The starting design was an antibody Fv, a heavy and a light variable domain, set against a Txe/YoeB family addiction module toxin from Porphyromonas. Toxins of this family are small RNA-cutting enzymes that are normally held in check by a partner antitoxin. All structures and rankings described here were computed from modelled complexes of the two proteins; nothing was measured in the laboratory. Residues are numbered sequentially along each chain as shown, so the numbers will not match the usual antibody schemes.

Target sequence: MSYKILFTKRADREYKDLQRSGMKSVVAKATRLLLEMKDTPRKGGGKPEILRHYLGKEVWSRRLDKKNRMVYEIRDGEIIVLVLSVTGHYDDK

Starting design: VH: QVQLQQSGAELSKPGASVKMSCKASGYTFTDFIMHWIKQRPGQGLEWIGYIQPYPGYTEYNQNFKDKATLTADKSSSTAYMELSSLTSEDSAVYYCARSARGFNYWGQGTTLTVSS VL: DIQLTQSPSSLAVSAGDNVTMSCKSSQSVLDEDVEINFLAWYQQKPGQSPKLLIYWASNRYSGVPDRFTGSGSGTDFTLTISRVQVEDLAIYYCHQGVNGHTFGGGTKLEIK

A model of the two together, with the target as the first chain:
Amino acid sequence: MSYKILFTKRADREYKDLQRSGMKSVVAKATRLLLEMKDTPRKGGGKPEILRHYLGKEVWSRRLDKKNRMVYEIRDGEIIVLVLSVTGHYDDK
Amino acid sequence: QVQLQQSGAELSKPGASVKMSCKASGYTFTDFIMHWIKQRPGQGLEWIGYIQPYPGYTEYNQNFKDKATLTADKSSSTAYMELSSLTSEDSAVYYCARSARGFNYWGQGTTLTVSS
Amino acid sequence: DIQLTQSPSSLAVSAGDNVTMSCKSSQSVLDEDVEINFLAWYQQKPGQSPKLLIYWASNRYSGVPDRFTGSGSGTDFTLTISRVQVEDLAIYYCHQGVNGHTFGGGTKLEIK
């Protein structure tokens, strides 16, 4: 099963800012994790962890490095992974 | 090949309950949401609700919250719908359908007749 | 609650004709977070279960002939069938999945 990876406007901006930052290892890891999530959104690199405070939504995080995380929602009803944040904190946590 | 095989036709009396089944094969049952849809003779389609087979989370159309109960058995890859307090308005064909991008696989339907 | 109104309720055409049918929603079916219209089209032939034709307003499901075209956004959607064939005799339903799930009342297509 292959999920479509989509970004909120906020997450899209954060990912582009990360790409411009020159932090090549963090960008490489983010890209690798995005590819994994197409097939295994709940397993793989970055120590996937479910975030329980999102009632009615299935939200996970994966680590990019010591300070940065990717936060994303899984929507099995439409086979979508929606990236909510790339820099590791979503103010609603 | 994905298949949804529904249980056979049901004849019931008013006031009774009925439980029908939808057996999934050809895919990982717990990876997809299962929906249930009602179609009365000569009429359109009405969404009843869905179940996530694991962990069993459900959502219902408000019109069916007191009528339908959805369950799933992971070990048999089978979803169930129980209809309670049957009336003639419950006579219909009931479908299960797997959710993906749209409802991409449908069962063959279970016909329920509630005799007067 | 999002209501879907389909028109016409029925139509009869000759094989080879092009047909267009409408689905209008009482509220937008565009999910702004993902920028997707969660609107689908189904074909139900006599005595059969519905079959998915179009998802996300304009994407053809696998195996659906390219003479079926979905278009529209927000609240106004169209299914077009070019060069209608005898086997296209069916009722066509639209469906929204942005807030709960709702089906339109259907458009019955008959072939003369």
């Amino acid at each position: 099963m292959s999920y479509k990876i989509l970004f909120t406007k906020r997450a899209d901006r954060e990912y582009k800012d990360l790409q411009r930052s020159g932090m090549k290892s963090v960008v490489a890891k983010a890209t690798r994790l995005l590819l994994e999530m197409k097939d295994t959104p709940r397993k793989g690199g970055g120590k996937p962890e479910i975030l329980r405070h999102y009632l009615g939504k299935e939200v996970w995080s994966r680590r990019l490095d010591k300070k940065n995380r990717m936060v994303y929602e899984i929507r099995d009803g439409e086979i979508i992974v929606l990236v909510l944040s790339v820099t590791g904190h979503y103010d609603d946590k | 090949q994905v298949q949804l095989q529904q249980s056979g036709a049901e004849l019931s009396k008013p006031g009774a309950s009925v439980k029908m089944s939808c057996k999934a094969s050809g895919y990982t049952f717990t990876d997809f949401i299962m929906h249930w849809i009602k179609q009365r003779p000569g009429q359109g389609l009405e969404w009843i609700g869905y179940i996530q087979p694991y962990p069993g989370y459900t959502e219902y159309n408000q019109n069916f919250k007191d009528k339908a109960t959805l369950t799933a058995d992971k070990s048999s890859s089978t979803a169930y719908m129980e209809l309670s307090s049957l009336t003639s308005e419950d006579s219909a064909v009931y479908y299960c359908a797997r959710s993906a991008r749209g409802f991409n696989y449908w069962g063959q339907g279970t016909t329920l007749t509630v005799s007067s | 609650d999002i209501q879907l109104t389909q028109s016409p309720s029925s139509l009869a055409v000759s094989a080879g004709d092009n047909v267009t049918m409408s689905c209008k929603s009482s509220q937008s079916v565009l999910d702004e977070d993902v920028e997707i219209n969660f609107l689908a089209w189904y074909q139900q032939k006599p005595g059969q279960s519905p079959k998915l034709l179009i998802y996300w307003a304009s994407n053809r499901y696998s195996g659906v002939p390219d003479r079926f075209t979905g278009s529209g956004s927000g609240t106004d959607f169209t299914l077009t069938i070019s060069r209608v064939q005898v086997e296209d005799l069916a009722i066509y339903y639209c469906h929204q999945g942005v807030n709960g799930h709702t089906f339109g009342g259907g458009t019955k297509l008959e072939i003369k």

As modelled, this antibody had no settled placement on the toxin, so there were no trustworthy contacts to reason from. Each candidate below was built on the running best at that point and compared with it.

The first candidate carried heavy A100→K + light D33→Y, and was inferior by the score. The first mutation put a long, positively charged side chain in the third heavy loop; the second replaced an acid with an aromatic ring in the first light loop. Neither the old residues nor the new ones had a reliable position, so the contacts cannot explain the drop. The starting design was kept.

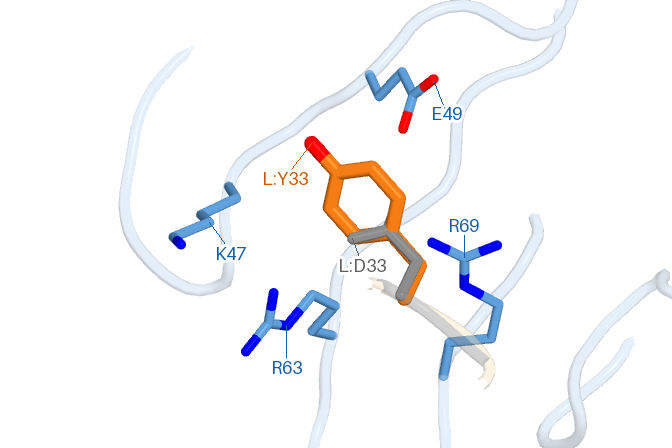
Light D33→Y, with the old side chain in gray, the new one in orange and target residues K47, E49, R63 and R69 in blue. Each close-up shows one of several predicted models, with close polar atoms joined by dashes; only those that persist from model to model count as bonds in the text.

Next came light E35→Y + light W56→D, which was also predicted to bind worse. E35, in the first light loop, gave up its charge for a ring, while W56, in the second light loop, gave up its ring for a charge. With no dependable pose before or after, the cause stayed open, and the starting design remained the running best.

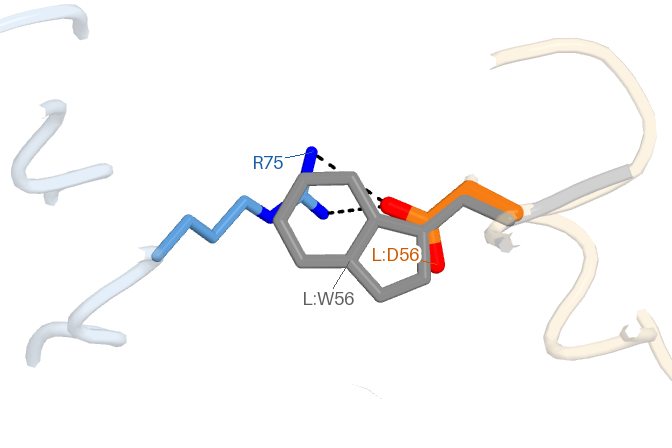
Light W56→D, drawn with target residue R75.

Heavy F32→Y + light D31→K followed, and the predicted binding again deteriorated. The first mutation added a hydroxyl to a ring in the first heavy loop, and the second reversed a charge in the first light loop. Here too the contacts were silent, and the starting design stood.

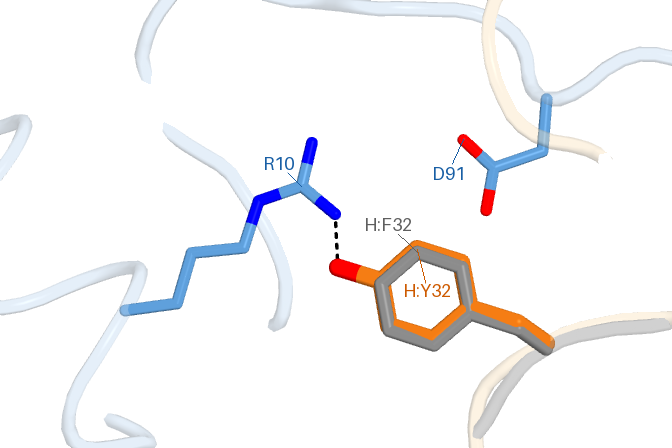
Heavy F32→Y, drawn with target residues R10 and D91.

The fourth candidate changed a single residue in the second heavy loop, heavy Q52→R, and was superior by the score. It also settled into a confident pose. The new arginine formed a salt bridge with the target's E58, although it sat near the like-charged R42. The likely gain was a positive charge facing an acid, which neutral glutamine could not supply. This candidate became the running best.

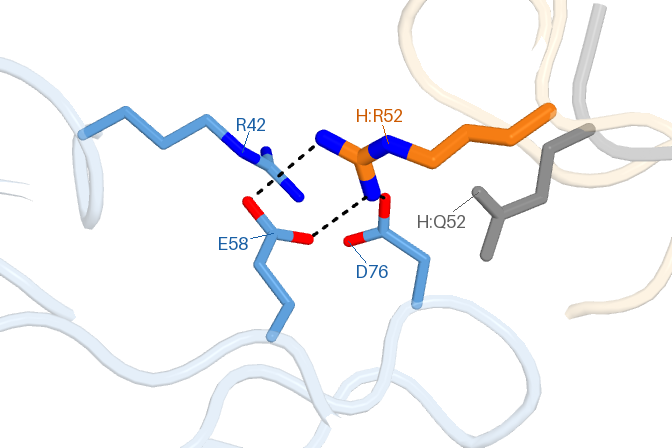
Heavy Q52→R, drawn with target residues R42, E58 and D76.

Light W56→M was then tried alone, and the modelled interface deteriorated badly. In the running best, W56 lay against the target's K4 and I80 and hydrogen-bonded to E78. With methionine the confident pose disappeared. Methionine is greasy but has neither an aromatic ring nor an N–H group, which probably explains the loss. W56 was retained.

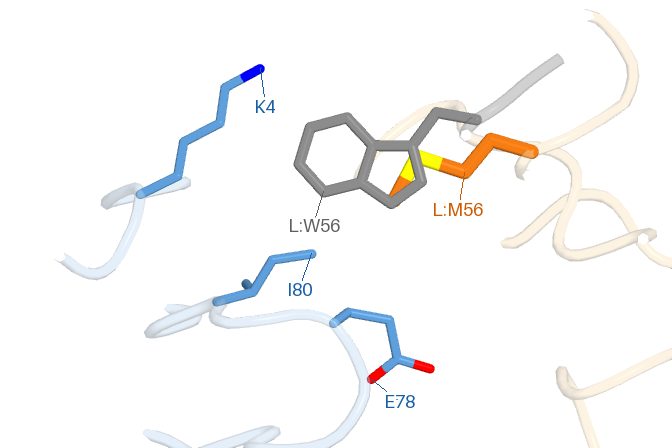
Light W56→M, drawn with target residues K4, E78 and I80.

Heavy R101→V, in the third heavy loop, was predicted to bind far worse. R101 had been one of the busiest residues in the complex: its side chain hydrogen-bonded to the backbone of the target's S2, E78 and I79, its own backbone paired with that of G77, and it packed on E78. Valine left no confident pose. It has no polar side-chain group, so it could not replace the side-chain hydrogen bonds. R101 stayed.

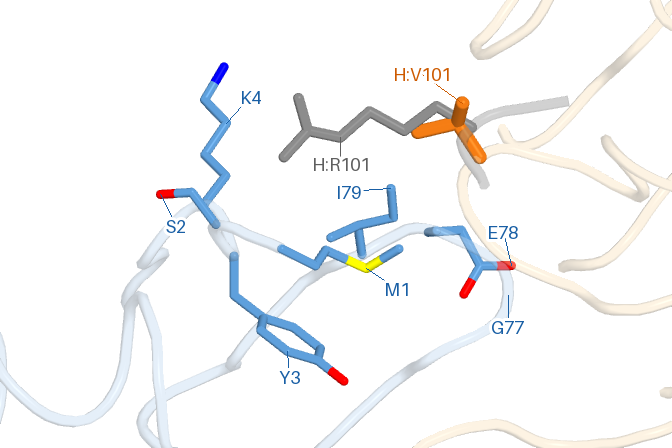
Heavy R101→V, drawn with target residues M1, S2, Y3, K4, G77, E78 and I79.

Four mutations were then combined: heavy R101→S + light E35→Q + light I36→N + light F38→W. The result was far inferior by the score, and the pose was lost. Besides the R101 contacts, the running best had F38 packed on the target's E78 and I80, I36 lightly touching L6 and I80, and E35 just reaching K9. Serine is much too short to stand in for arginine, a plausible reason given what valine did at the same position, but the shares of the three light-chain mutations cannot be separated. The running best was unchanged.

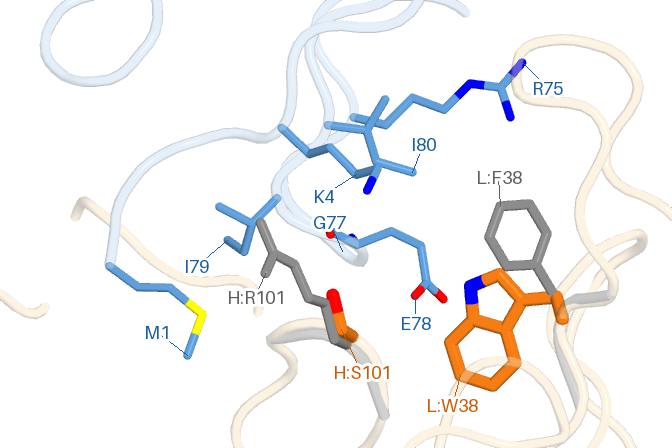
Heavy R101→S and light F38→W, drawn with target residues M1, K4, R75, G77, E78, I79 and I80.

Another foursome, heavy A100→I + heavy R101→F + light D33→S + light V34→F, was also predicted to bind far worse. Before the change, A100 rested on the target's I79, V34 packed on L6 and L82, and D33 lightly touched T8, R75 and L82. Afterwards none of these had a reliable position. Phenylalanine has bulk but cannot make arginine's side-chain hydrogen bonds, which may again have mattered; the other three mutations remain unjudged. The running best still carried only R52.

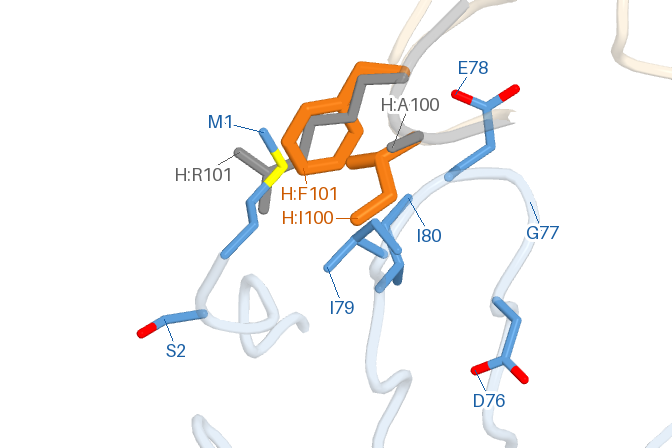
Heavy R101→F and heavy A100→I, drawn with target residues M1, S2, D76, G77, E78, I79 and I80.

Heavy I33→Q + heavy S99→R improved the modelled interface by a large margin. I33, in the first heavy loop, had placed a greasy side chain against the target's acidic D76; Q33 now lightly touched D76 and G77. In the third heavy loop, S99 had hydrogen-bonded to the backbone of G77, while R99 packed on G77 and formed a salt bridge with E78. R52 packed on D76 but lost its salt bridge with E58, and R101 gained packing on I79. The new charge pair with E78 is a reasonable explanation, though the two mutations were never separated. Both were carried forward.

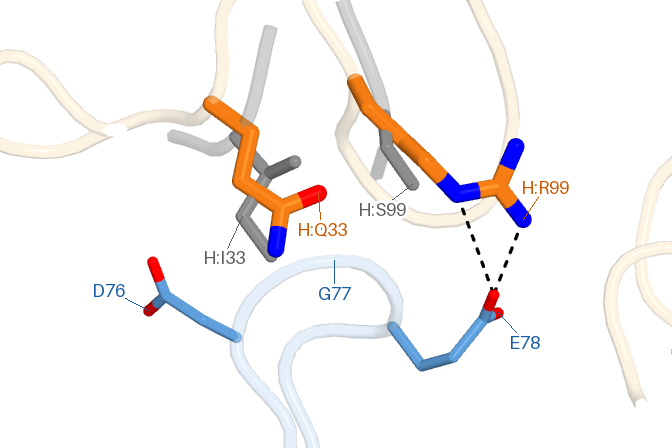
Heavy S99→R and heavy I33→Q, drawn with target residues D76, G77 and E78.

Heavy R99→K + heavy R101→Q then proved far inferior by the score. K99 kept the salt bridge with E78 and hydrogen-bonded to the backbone of G77. Q101 kept only a hydrogen bond to the backbone of E78, losing those to S2 and I79, the backbone pairing with G77 and its packing. A100 also lost its contact with I79, while F32 gained packing on M1 and light E35 a salt bridge with K9. The damage seemed to lie mostly at 101, where the shorter, neutral glutamine reached fewer partners. Both arginines were kept.

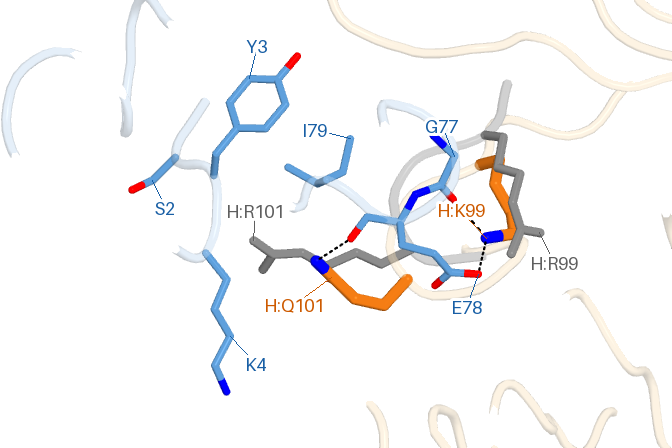
Heavy R101→Q and heavy R99→K, drawn with target residues S2, Y3, K4, G77, E78 and I79.

Heavy P55→L, in the second heavy loop, left the prediction about level. Neither proline nor leucine had a steady target contact. Nearby, Q33 gained a hydrogen bond to D76 and packed on it, but this did not shift the ranking. The running best kept its proline.

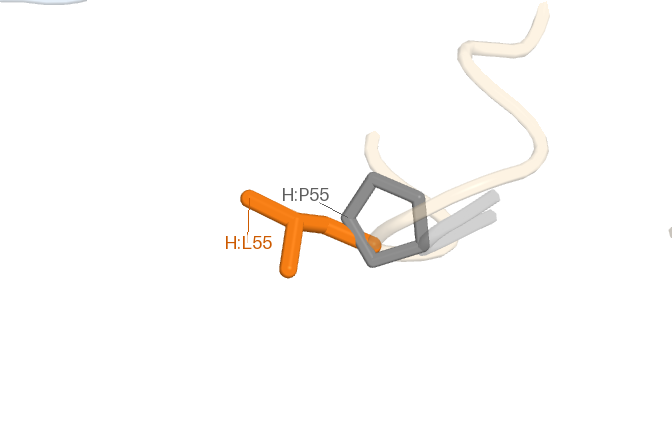
Heavy P55→L, with no target residue close enough to be drawn.

Heavy A100→L was predicted to bind worse. A100 had packed on the target's M1 and I79; L100 kept I79 but lost M1, and neighbouring R101 lost its packing on I79. The larger side chain probably crowded a close fit. Alanine stayed.

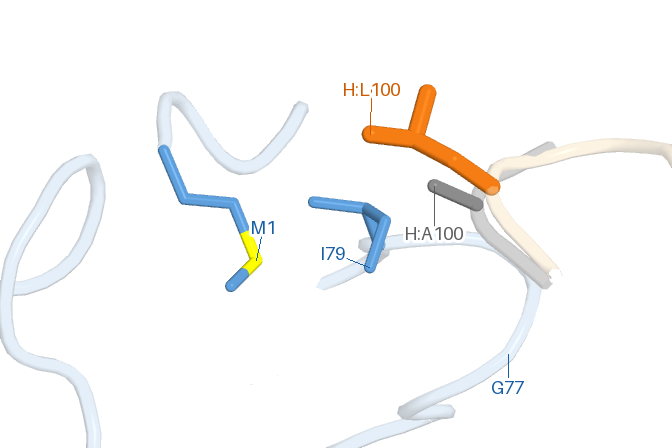
Heavy A100→L, drawn with target residues M1, G77 and I79.

Four mutations came together next: heavy P55→L + heavy G56→D + light D33→E + light G97→S. This candidate was superior by the score. L55 now packed on the target's E58, whereas D56 made no steady contact. E33 kept the salt bridge that D33 had made with R75 and added packing on T8 and L82, despite lying near the like-charged E73. S97, in the third light loop, just touched E78. Q33 hydrogen-bonded to D76 and packed on D76 and G77, while R52 lost its packing on D76. Glutamate's extra length may have helped it reach more of the surface, but no single mutation can claim the gain. All four were carried forward.

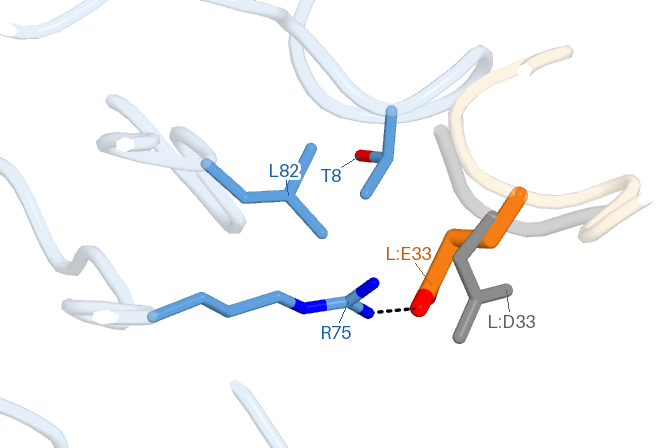
Light D33→E, drawn with target residues T8, R75 and L82.

Heavy R52→H + light F38→Y was far inferior by the score. R52 had been forming salt bridges with both E58 and D76; H52 kept only a hydrogen bond to D76. Y38 still packed on E78 and gained a hydrogen bond to R75, yet Q33 lost its contacts with D76 and G77. Histidine is shorter and mostly uncharged at neutral pH, so the lost salt bridges are the likelier cause, though the pair was not split. The running best held.

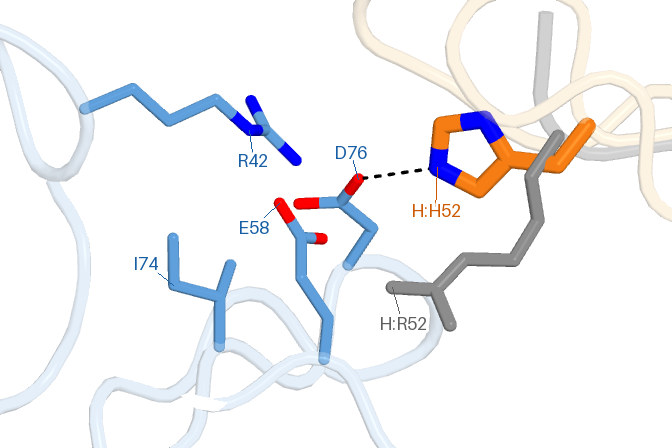
Heavy R52→H, drawn with target residues R42, E58, I74 and D76.

With heavy F32→W + heavy L55→M, the modelled interface deteriorated. W32 packed on I79 just as F32 had. M55 only lightly touched I50 and E58, where L55 had packed on E58. Q33 lost its hydrogen bond to and packing on D76, and R52 lost its salt bridge there. The weaker hold on D76 fits the result, but which mutation caused it is unclear. The running best was unchanged.

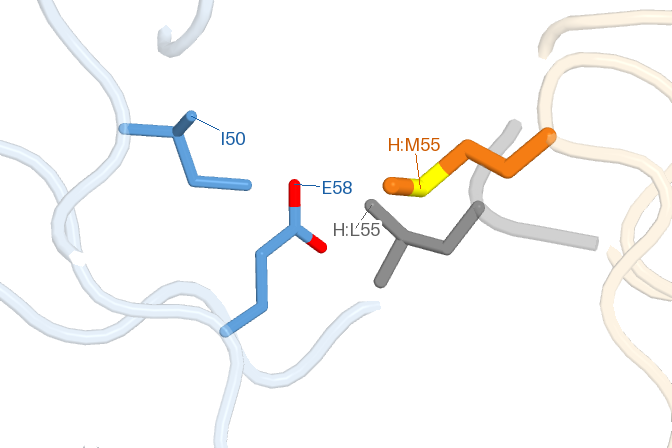
Heavy L55→M, drawn with target residues I50 and E58.

The overall best was therefore the candidate that joined L55, D56, light E33 and S97 to the earlier Q33, R52 and R99. It was predicted to bind far better than the starting design, in a confident pose.

Best design: VH: QVQLQQSGAELSKPGASVKMSCKASGYTFTDFQMHWIKQRPGQGLEWIGYIRPYLDYTEYNQNFKDKATLTADKSSSTAYMELSSLTSEDSAVYYCARRARGFNYWGQGTTLTVSS VL: DIQLTQSPSSLAVSAGDNVTMSCKSSQSVLDEEVEINFLAWYQQKPGQSPKLLIYWASNRYSGVPDRFTGSGSGTDFTLTISRVQVEDLAIYYCHQSVNGHTFGGGTKLEIK

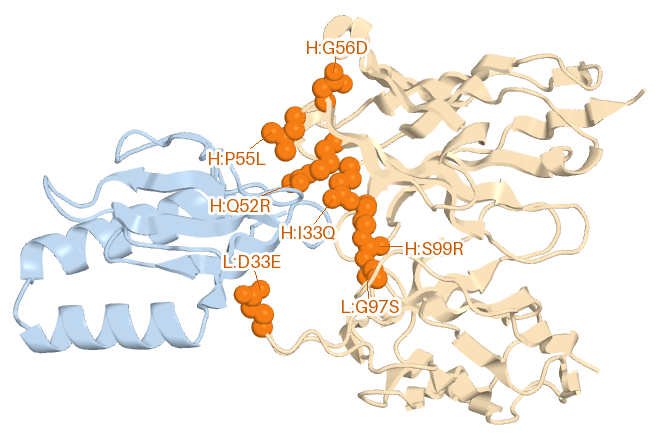
The whole complex, with the target in pale blue, the binder in pale orange and the side chains that differ from the start as orange spheres.

The predictions favor a binder that meets this target's acidic patch, E58, D76 and E78, with positive charge from the heavy chain. Arginine at heavy 52 had the clearest support, since it was tested alone; histidine there fared badly, though alongside another mutation. Arginine at heavy 99 suited E78, with some doubt because it arrived together with Q33, a polar residue that suited D76. Heavy 101 should stay arginine: valine alone was far worse, and serine, phenylalanine and glutamine all appeared in candidates that fell just as heavily.

Around the target's M1 and I79, the predictions favor a small residue at heavy 100, where leucine alone was worse. On the light chain they favor tryptophan at 56, against K4, E78 and I80, and an acid at 33 facing R75, with glutamate preferred only tentatively. Phenylalanine at 38 and valine at 34 made greasy contacts worth keeping, but their replacements were tested only in groups. Leucine at heavy 55 was neutral alone and useful at most in company. What to avoid is trading the key arginines for short or uncharged side chains, or adding bulk at heavy 100.